# Reading the interface of a minibinder against a DUF7344 protein

The starting design is a helical minibinder of 88 residues that rests its first and fourth helices against a DUF7344 domain-containing protein from Haloarculaceae. Every structure and binding outcome described here is computed rather than measured.

Target sequence: MVELDRVYRALAAEERRLALACLDHHRQLTLPDLAELVVERQYDTGVAALSGEQLRDTYFRLYHTHIPLLEECGLVQYSQEDDLVAATDRLQTALDSVEENVERLRAFPTDSIGE

Starting binder sequence: DSRAQRDLVMFSNFIIRRTEKEEGIDEAVAKHIIDGLEELRGGFRAAKDNGDIQVTVKKAEVLHVYAEKKKLKLIAEFIASLIDLGRQ

Predicted structure:
């Protein structure tokens, strides 16, 4: 129960969901590479258009907040020596569960409820 | 290790890795940047107090000017961000 609450909390932030999607696809990334991919997807822009401040801030949000939360839930593993983040088997299971819940909510659109 | 000191070391390493990855940089220019960043990383890692940090920040200011002269926009922005972090 507490573990489940932590998983849903981890999934409640866009940056964390973007990071998980990147790791689901690539399986492992250095934290700098993950930061670049997250910023690119969040702002829908290429690396050449990124500012140094955007990447620095995203890198440190991943390092200080997002990766620790995701690791606590067992969704990722972080090696500080290599600055490397790897997806775990639980990552796929958690993403499958979220997709299932989103699909259930789509069956009851808020607009139709208001009518 | 203090959190601020670790952040300076980690971000110095970030810039090194990004510079190694950057395409189109002259080899001698890239080596100068990477050597300078390694010196900064070592200076931040060895710092005993804020005075030592600010000595290393001044070296970063010199490296920033070099990166600007070589028109390495993103790398210069990273070094400027490292300087801002160190001035906190």
């Amino acid at each position: 129960m507490v573990e489940l609450d932590r998983v849903y909390r981890a999934l409640a932030a866009e940056e964390r969901r973007l990071a998980l999607a990147c790791l689901d696809h690539h399986r492992q990334l250095t934290l700098p590479d993950l930061a670049e991919l997250v910023v690119e997807r969040q702002y829908d822009t290429g690396v050449a258009a990124l500012s140094g401040e955007q990447l620095r801030d995203t890198y440190f949000r991943l390092y200080h907040t997002h990766i620790p939360l995701l690791e606590e839930c067992g969704l990722v593993q972080y090696s500080q020596e290599d600055d490397l983040v790897a997806a775990t088997d639980r990552l796929q299971t958690a993403l499958d569960s979220v997709e299932e819940n989103v699909e259930r909510l789509r069956a009851f659109p808020t607009d139709s409820i208001g009518e | 290790d203090s959190r601020a000191q670790r952040d300076l070391v980690m971000f110095s390493n970030f810039i090194i890795r990004r510079t190694e990855k950057e395409e189109g940089i002259d080899e001698a220019v890239a080596k100068h940047i990477i050597d300078g960043l390694e010196e900064l990383r070592g200076g931040f890692r060895a710092a005993k107090d804020n005075g030592d940090i600010q000595v290393t920040v001044k070296k970063a200011e010199v490296l920033h000017v070099y990166a600007e002269k070589k028109k390495l926009k993103l790398i210069a922005e990273f070094i400027a961000s490292l300087i801002d972090l160190g001035r906190q």

On binder helix 1, R3, D7, M10, F11 and F14 cover a largely aromatic surface that includes the target's Y59, F60, Y63 and H64. Farther along, binder R17 hydrogen-bonds to the target backbone, while R18 and K21 form salt bridges with an acidic patch made of target D33 and E36. On binder helix 4, E77, F78, S81 and L85 follow the target from G52 to F60.

Each mutant is made from, and compared with, the best design so far, called the parent. All changes are in the binder.

## F14D

Binder F14, on helix 1, lies against target P32 and Y59. Does F14D make a better or a worse binder?

A far worse one, by prediction. No reliable complex emerges, so the aspartate's contacts are unknown. It probably leaves a gap where the ring sits, and burying its charge on a nonpolar surface would be costly.

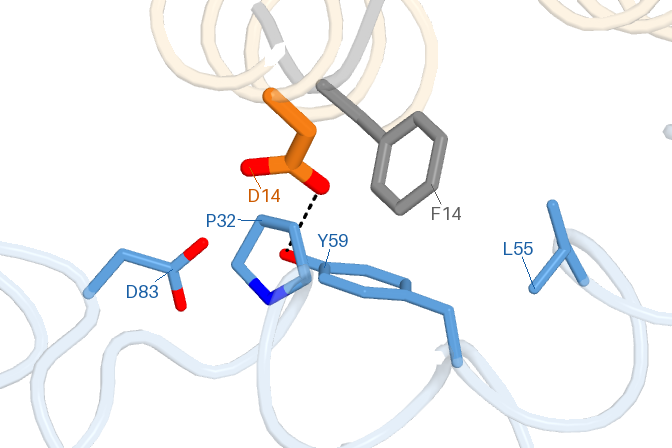
F14D beside target P32, L55, Y59 and D83, with the old side chain in gray, the new one in orange and target residues in blue. In every panel, a dashed line is a polar contact in that particular model; the description keeps to bonds found in a majority of the models.

## S81T

Binder S81, on helix 4, touches target R56 and hydrogen-bonds to it through the backbone. Is S81T worth making?

Not for binding, which is expected to stay about the same. Threonine still touches R56 but lacks the hydrogen bond, and binder M10 picks up contact with target Y59. An extra methyl group seems to offer little here, and the parent stays.

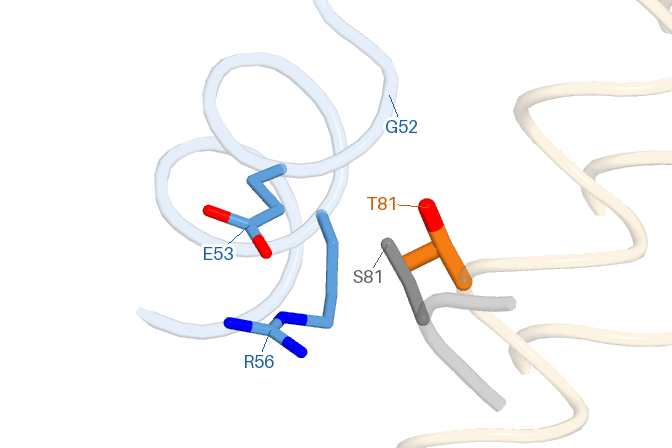
S81T with target G52, E53 and R56.

## D7M

Binder D7, on helix 1, rests on target F60 and hydrogen-bonds to target H64. In what direction, if any, does D7M move binding?

Downward, the prediction says. The mutant cannot be placed on the target with confidence. Methionine could in principle lie against an aromatic ring, but it is a poor hydrogen-bond partner for histidine, which may explain the loss.

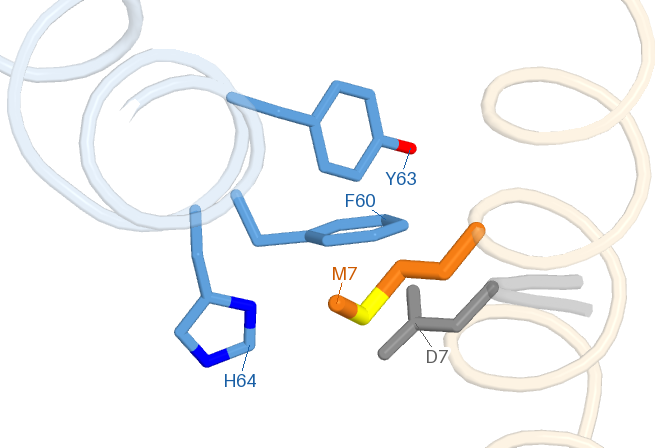
D7M with target F60, Y63 and H64.

## D7Y

D7Y puts an aromatic ring in place of the same aspartate, the partner of target F60 and H64. How does predicted affinity respond?

It falls steeply, and the modelled placement is too uncertain to read. Tyrosine can form hydrogen bonds, but its hydroxyl sits at the end of a bulky ring and probably cannot reproduce the short aspartate's geometry.

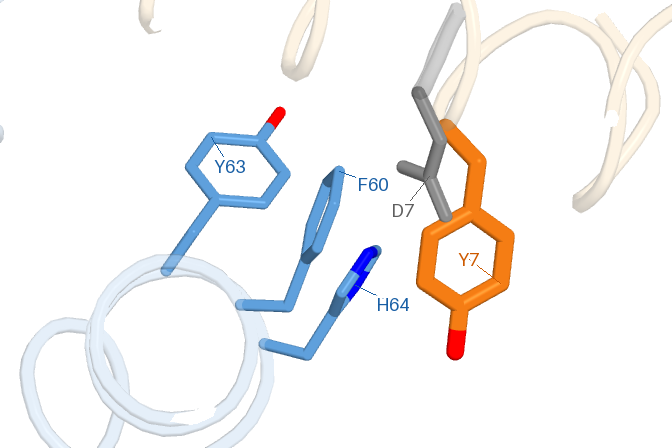
D7Y beside target F60, Y63 and H64.

## D7K

D7K reverses the charge that the binder presents to target F60 and H64. Is that positive, negative or null for affinity?

Strongly negative, by prediction, again without a dependable complex. All three replacements are longer than aspartate and lack its charge, so size, charge or both may matter. The parent keeps D7.

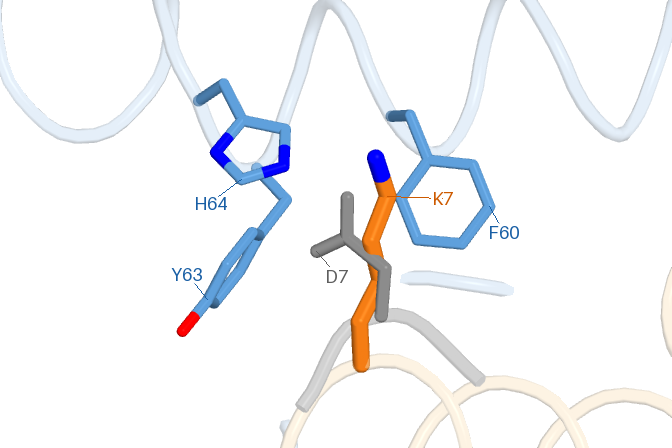
D7K near target F60, Y63 and H64.

## R6K and R18N

On binder helix 1, R6 only grazes target Y63 and Q80, while R18 forms a salt bridge with target E36. What happens to binding with R6K and R18N together?

It is predicted to get much weaker, and no trustworthy contacts can be read. Losing the salt bridge is a plausible cause, since asparagine is short and neutral, but this mutant does not separate the two changes.

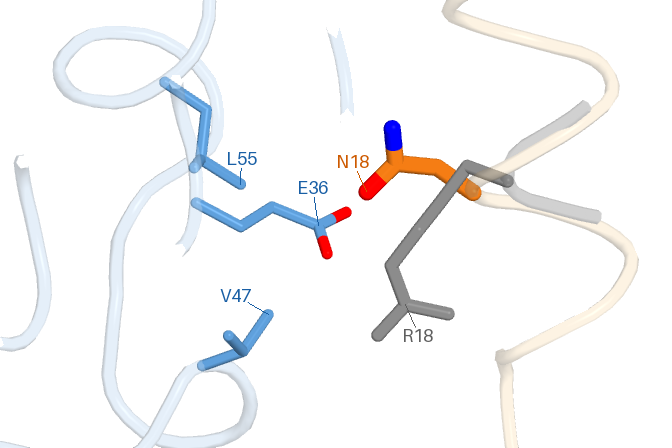
R18N with target E36, V47 and L55.

## R17Y and R18I

Binder R17 hydrogen-bonds to the backbone of target D82, and its neighbor R18 pairs with target E36. Do R17Y and R18I make the binder better or worse?

Much worse, as computed, with no convincing bound arrangement. Removing two positive charges that face an acidic region probably costs electrostatic attraction, though each change's share is unknown. Both arginines stay.

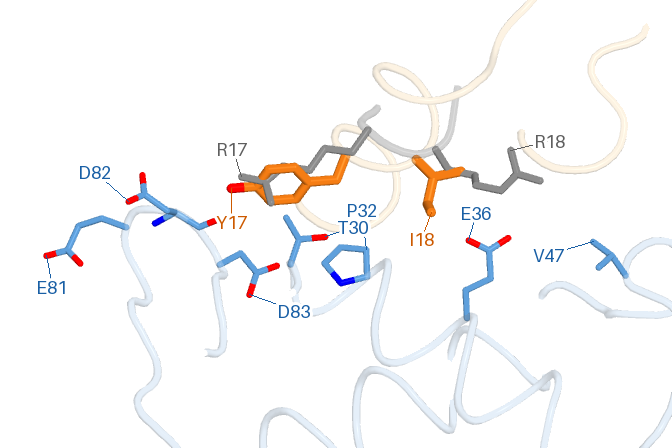
R17Y and R18I among target T30, P32, E36, V47, E81, D82 and D83.

## F78W

Binder F78, on helix 4, leans on target G52 and L55. Is the larger ring of F78W worth having?

Probably not; binding is predicted to fall. The mutant's position on the target is uncertain. Glycine leaves the target backbone exposed here, and tryptophan may be too bulky to fit against it. The starting design remains the parent.

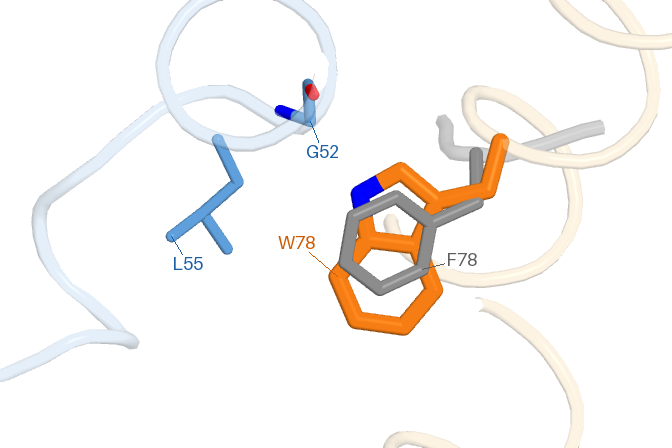
F78W beside target G52 and L55.

## L85M

Binder L85, near the end of helix 4, contacts target F60. Which way, if any, does L85M move binding?

Sharply upward in the prediction, and this mutant becomes the parent. Methionine keeps the F60 contact and also reaches target R56, while binder L74 comes to rest on target L55. A flexible, unbranched chain probably fits this surface better than forked leucine does.

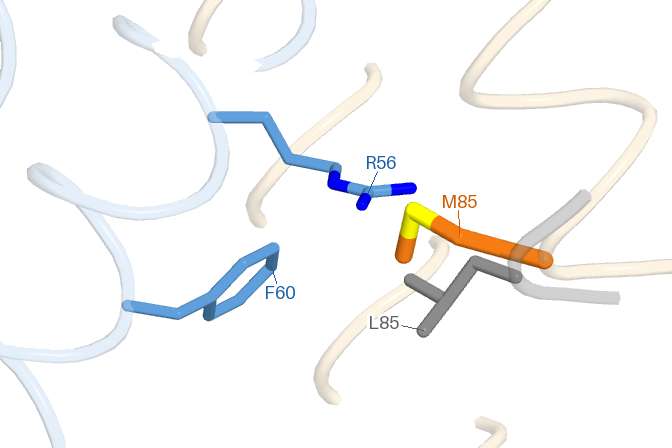
L85M with target R56 and F60.

## S81L

In the new parent, binder S81 hydrogen-bonds to target R56. What does S81L do to predicted affinity?

It rises, and S81L is carried forward with L85M. Leucine gives up the hydrogen bond and lies across target G52, E53 and R56. Binder E77 now also presses on target G52, although binder L74 leaves target L55. Broader packing appears to outweigh the lost bond, with leucine covering a surface that threonine may be too short to span.

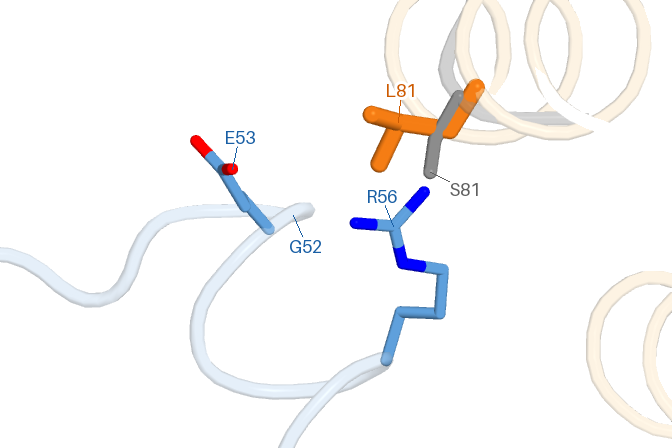
S81L beside target G52, E53 and R56.

## A30R

Binder A30 sits on helix 2 and has no consistent contact with the target. Should A30R be rated positive, negative or null for affinity?

Null, going by the prediction, so the parent stays. Arginine finds no lasting partner on the target either, which probably explains the result. Elsewhere, a backbone hydrogen bond appears between binder M10 and target Y59.

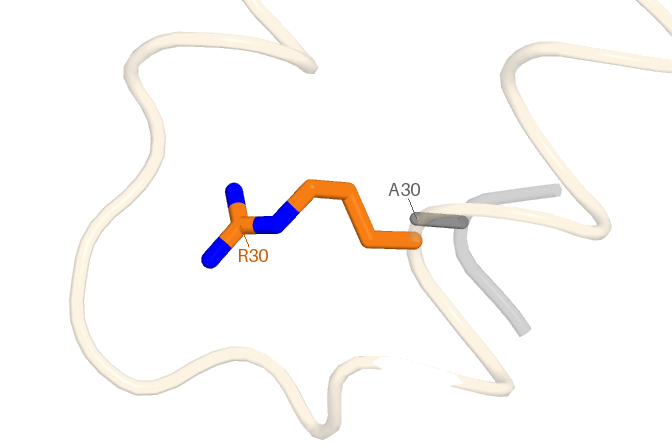
A30R, with no target residue close enough to be drawn.

## D1M

Binder D1 lies in a loop at the start of the chain, without a regular target partner. What happens to binding with D1M?

Very little is expected to happen, and the change is not kept. Methionine does not engage the target either, so the interface seems indifferent to this swap of charge for hydrophobicity.

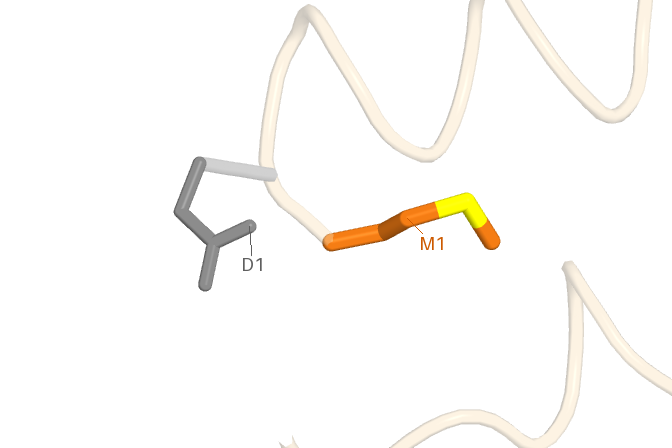
D1M, with the old binder laid onto the new pose and no target residue near enough to draw.

## V9I

Binder V9 is on helix 1 but makes no sustained contact with the target. Does V9I give a better or a worse binder?

Neither; predicted binding stays comparable, and V9 is retained. Isoleucine also stays out of the interface, so its extra carbon presumably has no target surface to cover.

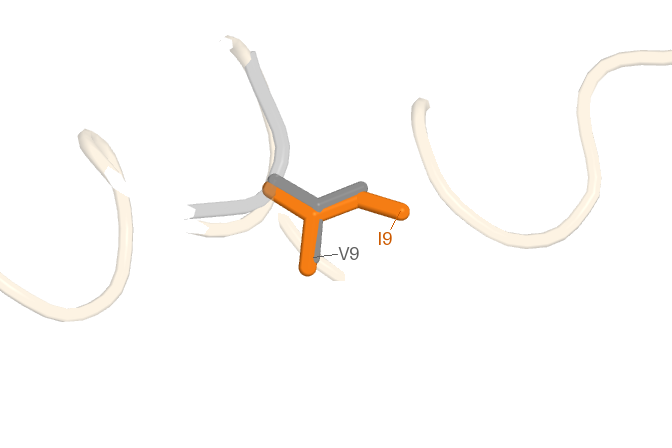
V9I, with no target residue within drawing range.

## D1M and F78Q

Binder D1 has no steady partner on the target, whereas F78 lies against target G52 and L55. Is combining D1M with F78Q worth it?

Not for binding, which is predicted to stay roughly level, so the parent stands. M1 remains unengaged and Q78 merely brushes G52 and L55, while binder L74 regains its contact with target L55. The ring at position 78 appears dispensable, perhaps because L74 can cover part of the same surface.

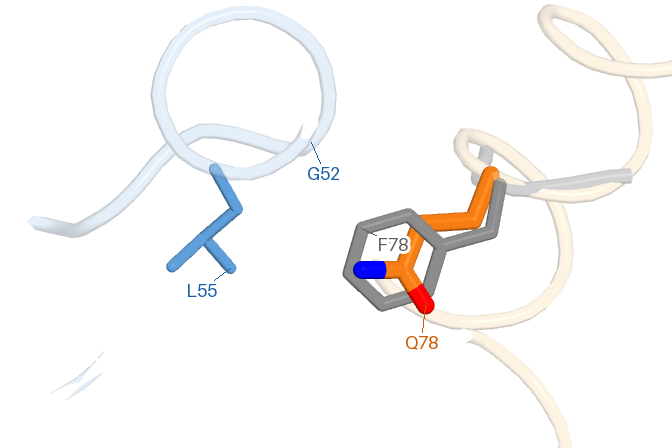
F78Q with target G52 and L55.

## A30R and F78Q

In the parent, A30 is off the interface and F78 still rests on target G52 and L55. In what direction, if any, do A30R and F78Q together move binding?

Upward, by prediction, and both are carried into the new parent. R30 has no stable target contact, and Q78 only skims G52 and L55. Binder M10 gains a backbone hydrogen bond to target Y59, binder R17 meets target D33, and binder L74 settles on target L55, while binder L81 loses touch with target R56.

Neither A30R alone nor F78Q paired with D1M shows this gain, so it belongs to the combination. The binder may seat itself a little differently, but the contacts do not explain how R30 contributes.

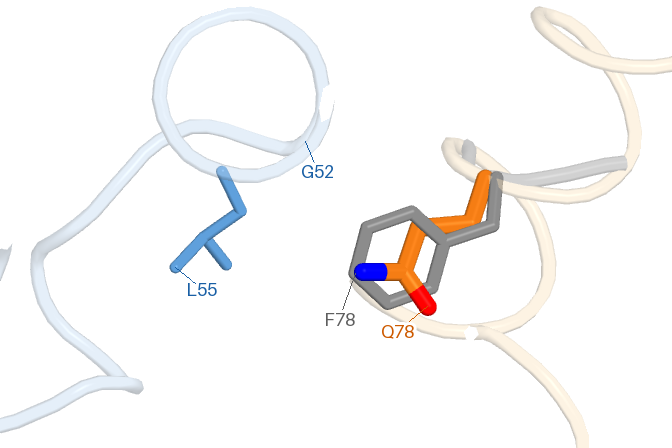
F78Q beside target G52 and L55.

## R3K

Binder R3, early in helix 1, lies against target H64 and hydrogen-bonds to it. How does predicted affinity respond to R3K?

It holds steady, and the parent keeps R3. Lysine preserves the packing and the positive charge without the hydrogen bond, which suggests that this particular bond adds little.

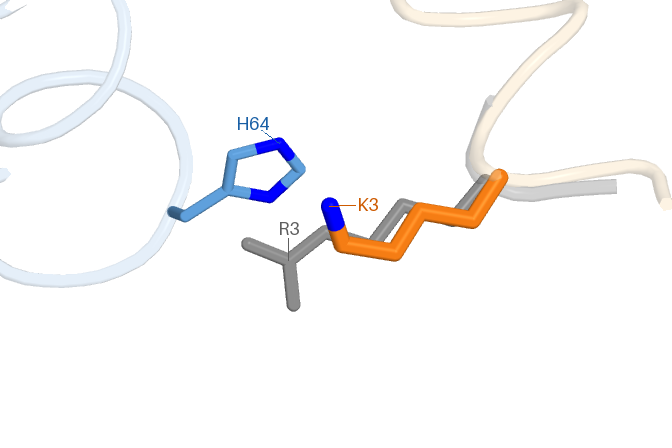
R3K with target H64.

## R6M

Binder R6, on helix 1, now rests on target Y63. Is R6M positive, negative or null for affinity?

Most likely null, as computed, and it is not adopted. Methionine makes only glancing contact with target Y63 and Q80, while binder M10 gains contact with target D83. A charge at position 6 seems unnecessary. That points toward R18N as the costly half of the earlier pair with R6K, although the parents differ.

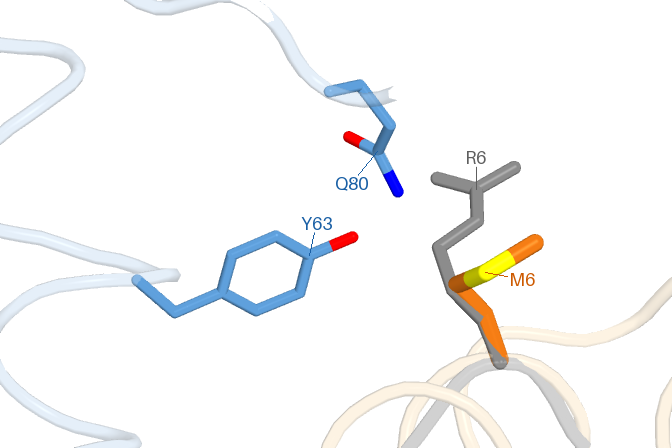
R6M near target Y63 and Q80.

## The final design: A30R, F78Q, S81L and L85M

The best design overall carries these four changes. It is predicted to bind far better than the start, and its interface is modelled with confidence.

Final binder sequence: DSRAQRDLVMFSNFIIRRTEKEEGIDEAVRKHIIDGLEELRGGFRAAKDNGDIQVTVKKAEVLHVYAEKKKLKLIAEQIALLIDMGRQ

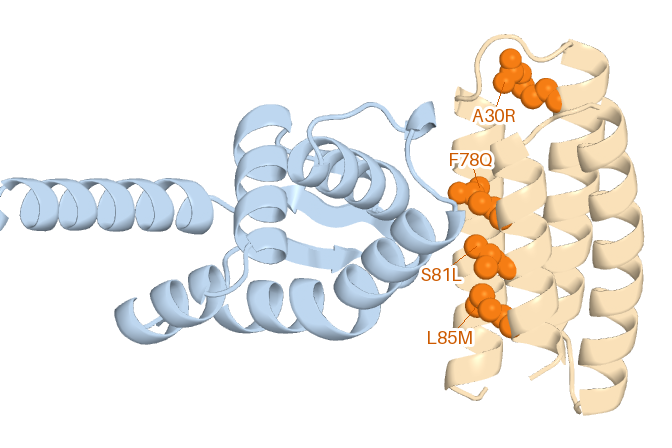
The whole final complex, with the target in pale blue, the binder in pale orange and the side chains that differ from the start as orange spheres.

## What this target wants from a binder

On helix 1, the predictions favor a short, acidic side chain at binder position 7, facing target H64, followed by a hydrophobic ridge. Binder M10 covers target Y59 and Y63, F11 covers target R56 and F60, and F14 covers target P32, L55 and Y59. Beyond the ridge, long positive side chains at binder positions 17, 18 and 21 meet target D33 and E36. The case for M10, F11 and K21 rests on modelled contacts alone, and R17 and R18 are varied only in double mutants.

On helix 4, the predictions favor leucine at position 81, over target G52 and E53, and methionine at 85, against target F60. Binder L74 and E77 complete this edge at target L55 and G52. Position 78 needs no aromatic ring, and glutamine is favored there when R30 accompanies it. The single changes at positions 1, 3, 6 and 9 make little predicted difference.

The predictions argue against aspartate in place of F14, against methionine, tyrosine or lysine in place of D7, against stripping positive charge from the face that meets the acidic patch, and against the bulk of tryptophan at position 78.